Side-chain changes in a minibinder against thiamine diphosphokinase

Target, thiamine diphosphokinase from Bacillota: MKGLIISSGEIKDYKLLSKVVEENDYIVCADGGVNHLLKIDKLPNIVLGDLDSIGEKELKILKNENVEIRKFPKMKDETDTELCINYLLQEGYKDIRLMGVTGTRFDHTLANIYLLKRIYDLGARGKIIDANNRIFYTSDSISLKKKEGFFISIIPISKEGIIISLEGFLYPLKKDYIEFSSTRGISNKIVEECGDIKIHRGEALVIESKD

Starting binder, 71 residues: MKKITEMSNEEFETKMRQHMFGVTEAELQAVIAAAVALPPSERVKVVKAAIRKRLEESDGEDTYVRAPKDV

A model of the two together, with the target as the first chain:
């Protein structure tokens, strides 16, 4: 039902990692992402990738605990995170969370954010989680529960911009146009129990963020 | 493009299964059943009520529901 991918990028909040791990039914690690889990004394269901980032001690633990390991060639078209996405989708998981995919080189972080669109296009729901951010992609309606201390930013990613409505927000919008290069949708806030976001035209990232 | 209030029951069920995420299969089946038992004009209201209930019951990191465009 719920699948979690843990990649080798930055994780700053291991209490959050532990909580998210417990909320998911299946845990997939991309290569050295397994090192994050081992730090909190937890095991994944499977490790995928070229295995270059996993230490010998960590590999011994995985083998002793009979964790499934699938090795892939280093020279391949897909990143290890993409392999994990494809694995979860193939296994029937349509609700996918990703951790350890931010906080590295910005080109890697941006590419990982764009994988949310791939998950959406393949008929699933994707969410990136880090210490300060929850990142979604949509071209449909989304409803969000208000979260204490979080701001909501809408970032157009279609080059023609977006037409959007926001209800339940401090700064509501009603079929307003936001051009691709605009910051008009940044740092809004949900003020009712829930916030409703309707994308009438275009594609956007929706980011819940806190300082 | 046909709004969910203009669809047959079968078209509506297909649209909901393709575009509604963040609910369980049992919840999805229940909202579809509740909506098809009423006039098509009530579908948006029924789906919105189901979304609100799901979000009120949600905890942790499960705080987001995706729905068809015209919801």
């Amino acid at each position: 039902m719920k699948g979690l991918i843990i990649s080798s990028g930055e994780i700053k909040d291991y209490k959050l990692l532990s909580k998210v791990v417990e909320e998911n039914d299946y845990i997939v690690c991309a290569d050295g992402g397994v090192n994050h889990l081992l730090k909190i004394d937890k095991l994944p269901n499977i490790v995928l990738g070229d295995l270059d980032s996993i230490g010998e001690k960590e590999l011994k633990i995985l083998k002793n605990e009979n964790v499934e390991i699938r090795k892939f060639p280093k020279m391949k078209d897909e990143t290890d995170t993409e392999l994990c996405i494809n694995y979860l989708l193939q296994e029937g998981y349509k609700d996918i969370r990703l951790m350890g995919v931010t906080g590295t080189r910005f080109d890697h972080t941006l590419a990982n954010i764009y994988l949310l669109k791939r998950i959406y296009d393949l008929g699933a729901r994707g969410k990136i989680i880090d210490a300060n951010n929850r990142i979604f992609y949509t071209s449909d309606s989304i409803s969000l529960k208000k979260k204490e201390g979080f701001f909501i930013s809408i970032i157009p990613i279609s080059k023609e911009g977006i037409i959007i409505s926001l209800e339940g927000f401090l700064y509501p919008l009603k079929k307003d146009y936001i051009e691709f290069s605009s910051t008009r949708g940044i740092s809004n806030k949900i003020v009712e129990e829930c916030g409703d976001i309707k994308i009438h035209r275009g594609e956007a990232l929706v980011i819940e963020s806190k300082d | 493009m046909k709004k969910i209030t203009e669809m047959s029951n079968e078209e509506f069920e297909t649209k909901m299964r393709q575009h509604m995420f963040g609910v369980t299969e049992a919840e999805l089946q229940a909202v579809i059943a509740a909506a098809v038992a009423l006039p098509p004009s009530e579908r948006v209201k029924v789906v919105k009520a189901a979304i609100r209930k799901r979000l009120e019951e949600s905890d942790g990191e499960d705080t987001y529901v995706r729905a068809p465009k015209d919801v």

The site centred on a target strand, Ser141 to Lys145, flanked by nonpolar side chains and many charged ones. Binder residues 63 to 67 paired with it through backbone hydrogen bonds, with the binder's third helix alongside. All structures and binding effects described here were computed, not measured.

1. The first round changed the binder's Phe21→Ile, in a loop resting against target Lys94, Ala124 and Arg125. This strengthened predicted binding, and the variant became the current lead. Isoleucine kept the same neighbours, while binder Lys69 gained a salt bridge to target Asp140. The smaller side chain may have fitted more comfortably, though its own contacts did not explain the gain.

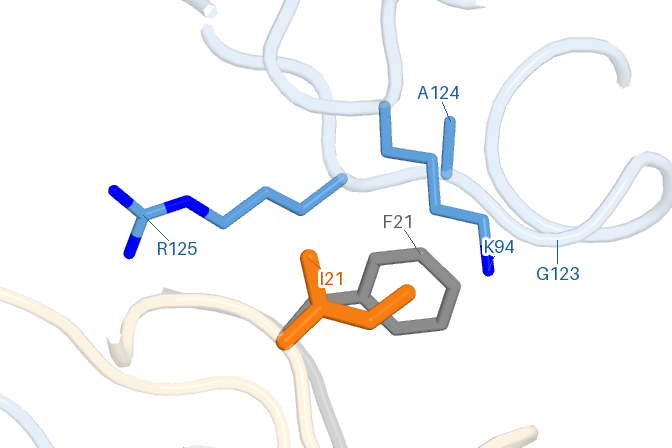
Phe21→Ile, with the old side chain gray, the new one orange, and target Lys94, Gly123, Ala124 and Arg125 blue. Only one of the repeated predictions is pictured each time, with dashes for its possible hydrogen bonds; the text follows the consensus of the predictions, so the two can differ.

2. Glu56→Arg altered a third-helix residue whose backbone hydrogen-bonded to target Lys145. Per the model, binding moved neither up nor down, and the current lead stayed. Arginine kept that bond and paired with target Glu193, but binder Lys69 lost its salt bridge, perhaps cancelling the benefit.

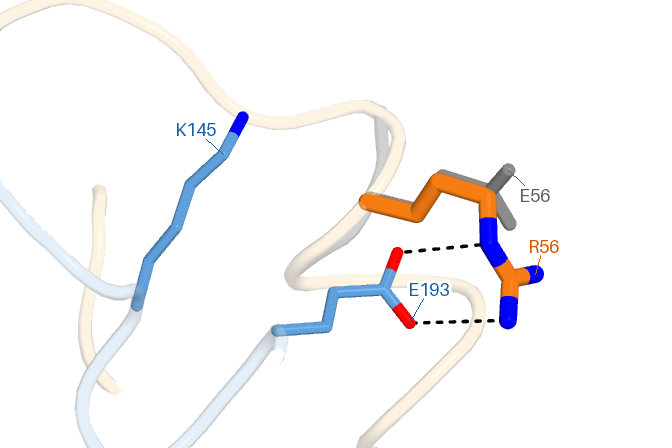
Glu56→Arg beside target Lys145 and Glu193.

3. Asp62→Trp replaced a loop residue that formed salt bridges with target Lys2, Arg97 and Arg125. Introduced into this binder, it was a large setback for predicted binding. Tryptophan lay against target Lys2, Glu23, Asn24, Asp95 and Arg97, but a neutral ring apparently could not substitute for a negative charge among those basic side chains.

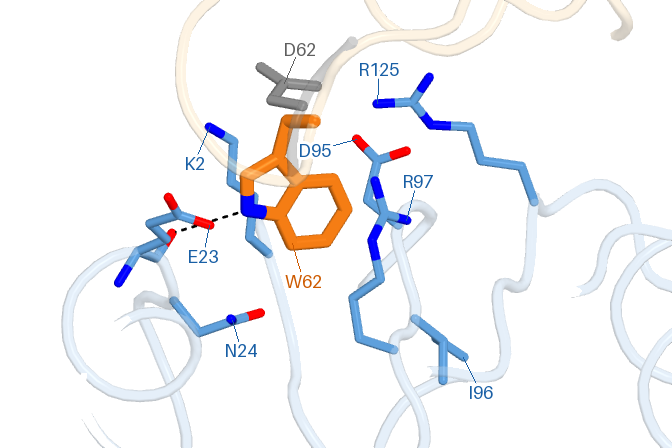
Asp62→Trp among target Lys2, Glu23, Asn24, Asp95, Arg97 and Arg125.

4. Gly60→Lys and Thr63→Gln came together in the same loop. The glycine had grazed target Glu23 and Lys147, and the threonine had paired backbones with target Lys145. On this prediction, the pair would make binding much weaker. Lysine leaned on target Glu23 and glutamine kept the pairing, but binder Glu56 and Ser58 lost their bonds to Lys145. The loop may have needed glycine's flexibility, although neither change was tested alone.

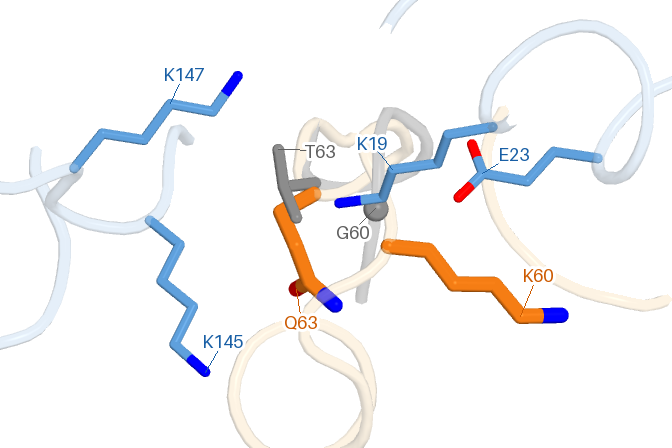
Gly60→Lys and Thr63→Gln with target Lys19, Glu23, Lys145 and Lys147.

5. Ile51→Thr changed a third-helix residue that only brushed target Ser143. For this variant, modelled binding deteriorated. Threonine made equally little contact, so the cause was probably indirect, perhaps poorer support for the helix from a smaller, polar side chain.

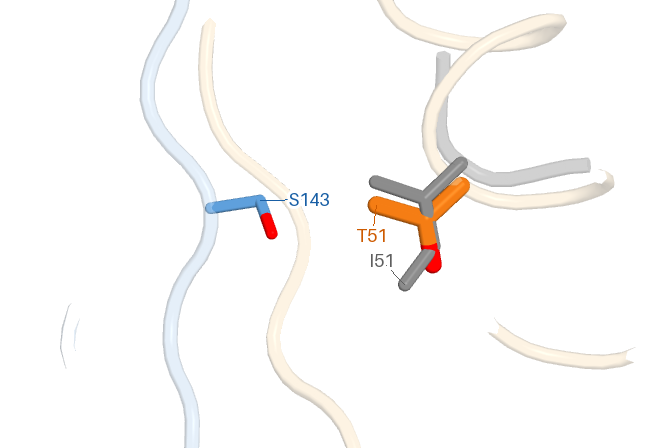
Ile51→Thr near target Ser143.

6. Lys48→Glu reversed a third-helix charge that paired with target Glu167 and sat near target Lys198. The variant was expected to bind far less tightly than the current lead. Glutamate hardly reached Lys198, so it seemingly gave up a salt bridge without earning another.

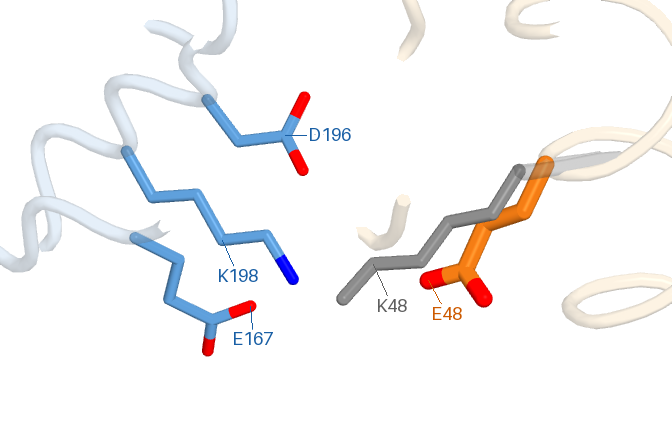
Lys48→Glu with target Glu167, Asp196 and Lys198.

7. Arg52→Asn, one helical turn along, replaced a residue that lay against target Cys194 and formed a salt bridge with target Asp196. The change weakened predicted binding. Asparagine only skimmed Cys194 and lost the bridge, suggesting that both reach and charge mattered.

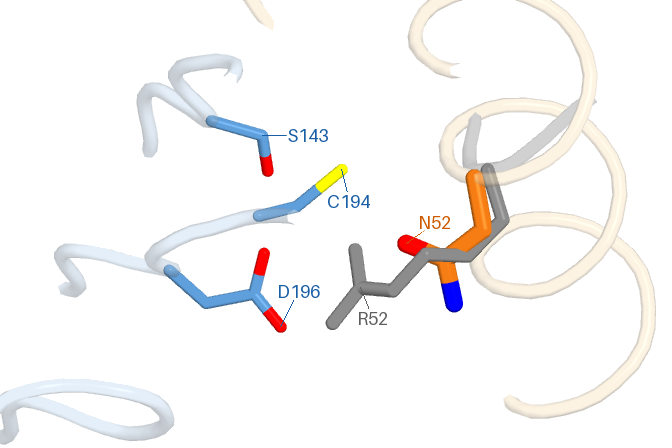
Arg52→Asn with target Ser143, Cys194 and Asp196.

8. Glu61→Pro replaced a loop residue that formed salt bridges with target Lys127, Arg134 and Lys147 and touched Ile129. Per the model, binding moved sharply downward. Proline contacted only target Lys147. Losing the charge pairs was the likely cause, possibly compounded by a stiffer backbone.

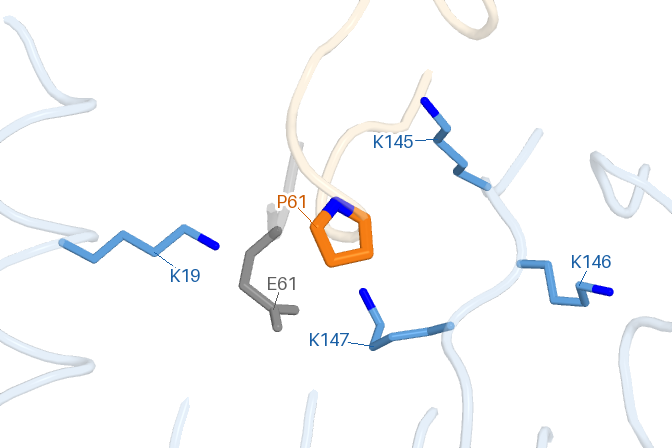
Glu61→Pro, with the old binder overlaid on the new pose, near target Lys19, Lys145, Lys146 and Lys147.

9. Glu61→Phe exchanged the same salt-bridging glutamate for an aromatic residue. It was a major setback for computed binding. The ring settled against target Leu16, Lys19, Val20 and Glu23, leaving the basic cluster without its partner. Two very different replacements thus pointed to the importance of the carboxylate.

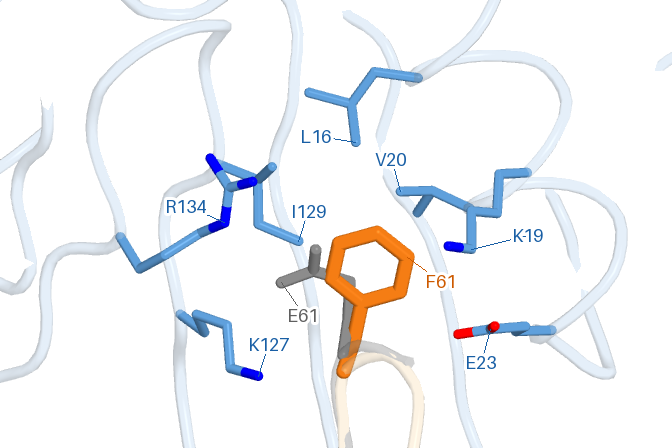
Glu61→Phe with target Leu16, Lys19, Val20, Glu23, Lys127 and Arg134.

10. Glu56→Arg returned, now with Thr63→Asn. Both old residues had bonded to target Lys145 through their backbones. On this prediction, the pair would make binding stronger, and both entered the current lead. The backbone bonds survived, arginine paired with target Glu193, and asparagine hydrogen-bonded to target Lys127. Since Arg56 alone had been neutral, the gain probably came from Asn63 or from the combination.

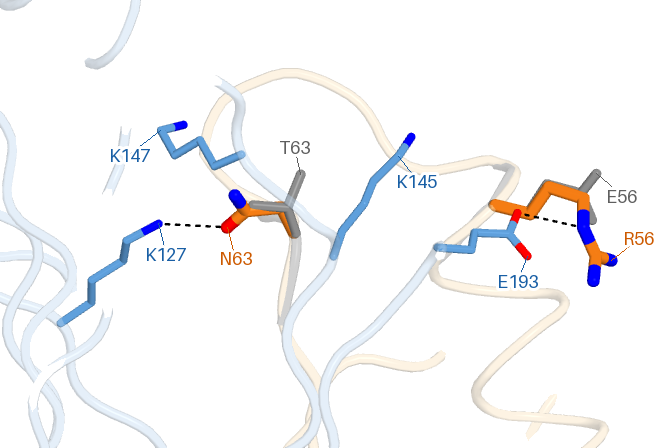
Glu56→Arg and Thr63→Asn with target Lys127, Lys145, Lys147 and Glu193.

11. Ile51→Leu was combined with Asp70→Arg, near the binder's end. The isoleucine had lightly touched target Ser143, and the aspartate had grazed target Ser141 and Lys198. For this variant, predicted binding deteriorated greatly. Leucine remained peripheral and arginine found no lasting partner, while binder Pro68 lost its bond to target Ser141 and binder Lys69 its salt bridge. A disturbed tail was plausible, but the two effects could not be separated.

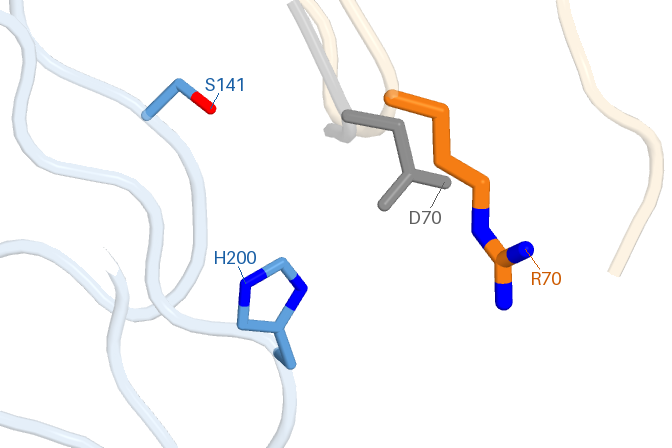
Asp70→Arg near target Ser141 and His200.

12. Arg66→Phe changed a strand residue that hydrogen-bonded to the backbones of target Tyr120 and Ala124 and rested on Tyr120 and Arg125. The variant was expected to bind more tightly than the current lead, and replaced it. Phenylalanine nestled against target Arg125, Phe136 and Ile142. Covering that largely nonpolar patch evidently outweighed the lost hydrogen bonds, and removing a positive charge beside Arg125 may have helped.

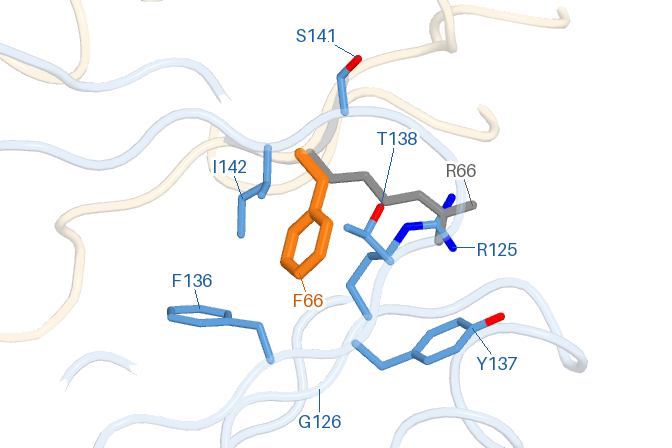
Arg66→Phe with target Arg125, Phe136 and Ile142.

13. Ala67→Pro altered a strand residue that paired backbones with target Ser141. The change weakened modelled binding. Proline still touched Ser141, but the pairing disappeared, as did binder Pro68's bond to that serine. Proline lacks a backbone amide hydrogen, which likely explained the loss.

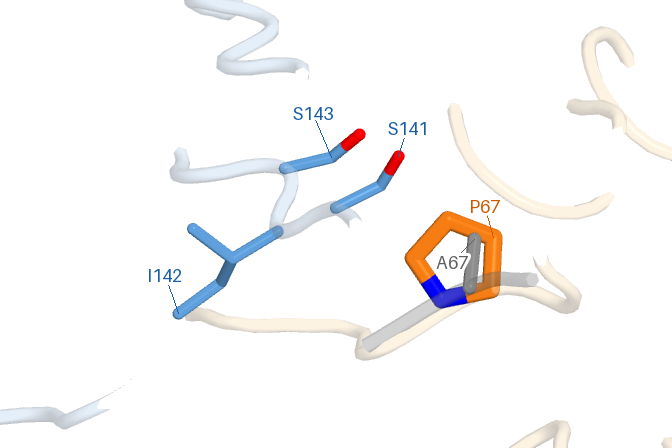
Ala67→Pro beside target Ser141, Ile142 and Ser143.

14. Phe66→Tyr added a hydroxyl to the ring lying on target Arg125, Phe136 and Ile142. Per the model, binding stayed about level, and phenylalanine was retained. Tyrosine kept those contacts, reached target Tyr120 and hydrogen-bonded to the backbones of target Gly126 and Tyr137. The new bonds may only have repaid the cost of stripping water from the hydroxyl.

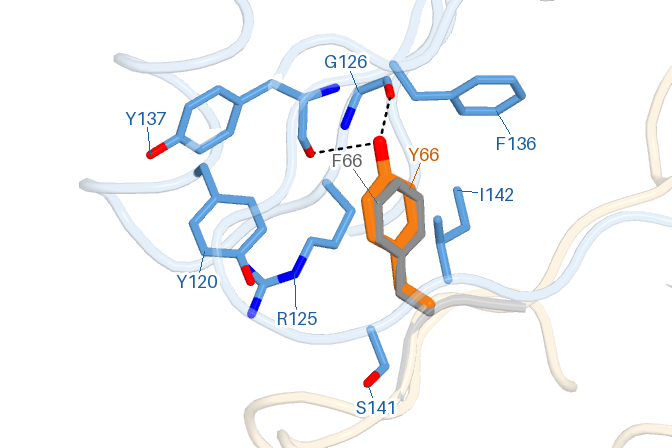
Phe66→Tyr with target Tyr120, Arg125, Gly126, Phe136, Tyr137 and Ile142.

15. Leu55→Tyr enlarged a third-helix residue seated against target Ser143, Leu144, Lys145 and Cys194. It was a setback for predicted binding. Tyrosine kept most of that packing and bonded to the backbone of Ser143, but binder Arg56 and Asn63 lost hydrogen bonds to target Lys145 and Glu208, respectively. The bulkier ring may have displaced its neighbours.

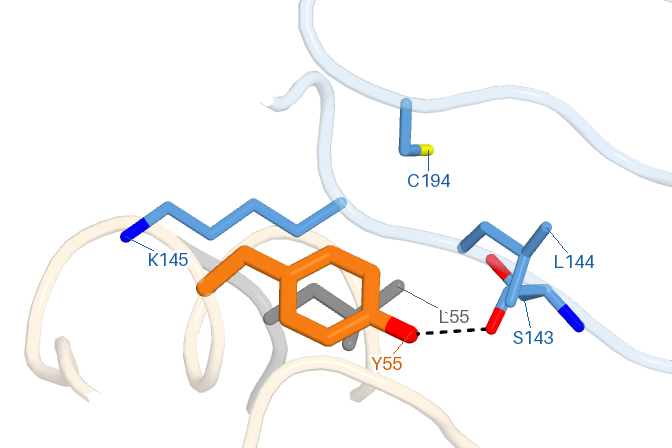
Leu55→Tyr with target Ser143, Leu144, Lys145 and Cys194.

The best design came from round 12 and carried Phe21→Ile, Glu56→Arg, Thr63→Asn and Arg66→Phe. It was predicted to bind far better than the start, with a confidently modelled interface.

Final binder: MKKITEMSNEEFETKMRQHMIGVTEAELQAVIAAAVALPPSERVKVVKAAIRKRLRESDGEDNYVFAPKDV

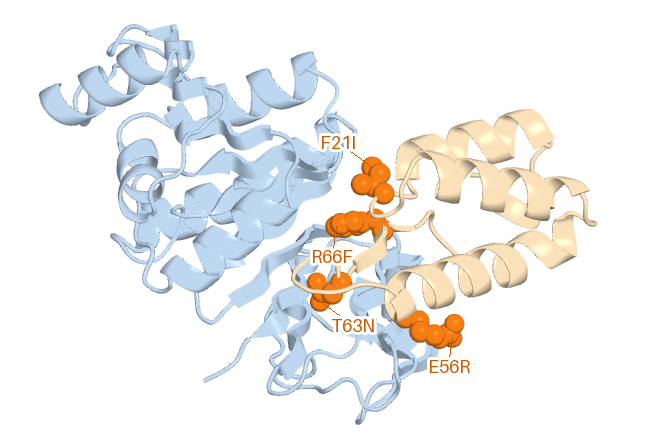
The final complex, with the target pale blue, the binder pale orange and the side chains that differ from the start as orange spheres.

Overall, the predictions favored a binder that paired its backbone with the target strand at positions 63, 65 and 67, with an aromatic ring at 66 covering target Phe136 and Ile142. They favored acidic residues at binder positions 61 and 62, facing the target's basic clusters, and long basic ones at 48 and 52, facing target Glu167 and Asp196. Isoleucine suited binder positions 21 and 51, leucine suited 55, and Asn63 worked in company with Arg56. They disfavored trading the loop's salt bridges for aromatic bulk, placing proline at 61 or 67, reversing the charge at 48 and putting tyrosine at 55. Binder Gly60 and Asp70 also seemed worth keeping, though that evidence came only from paired changes.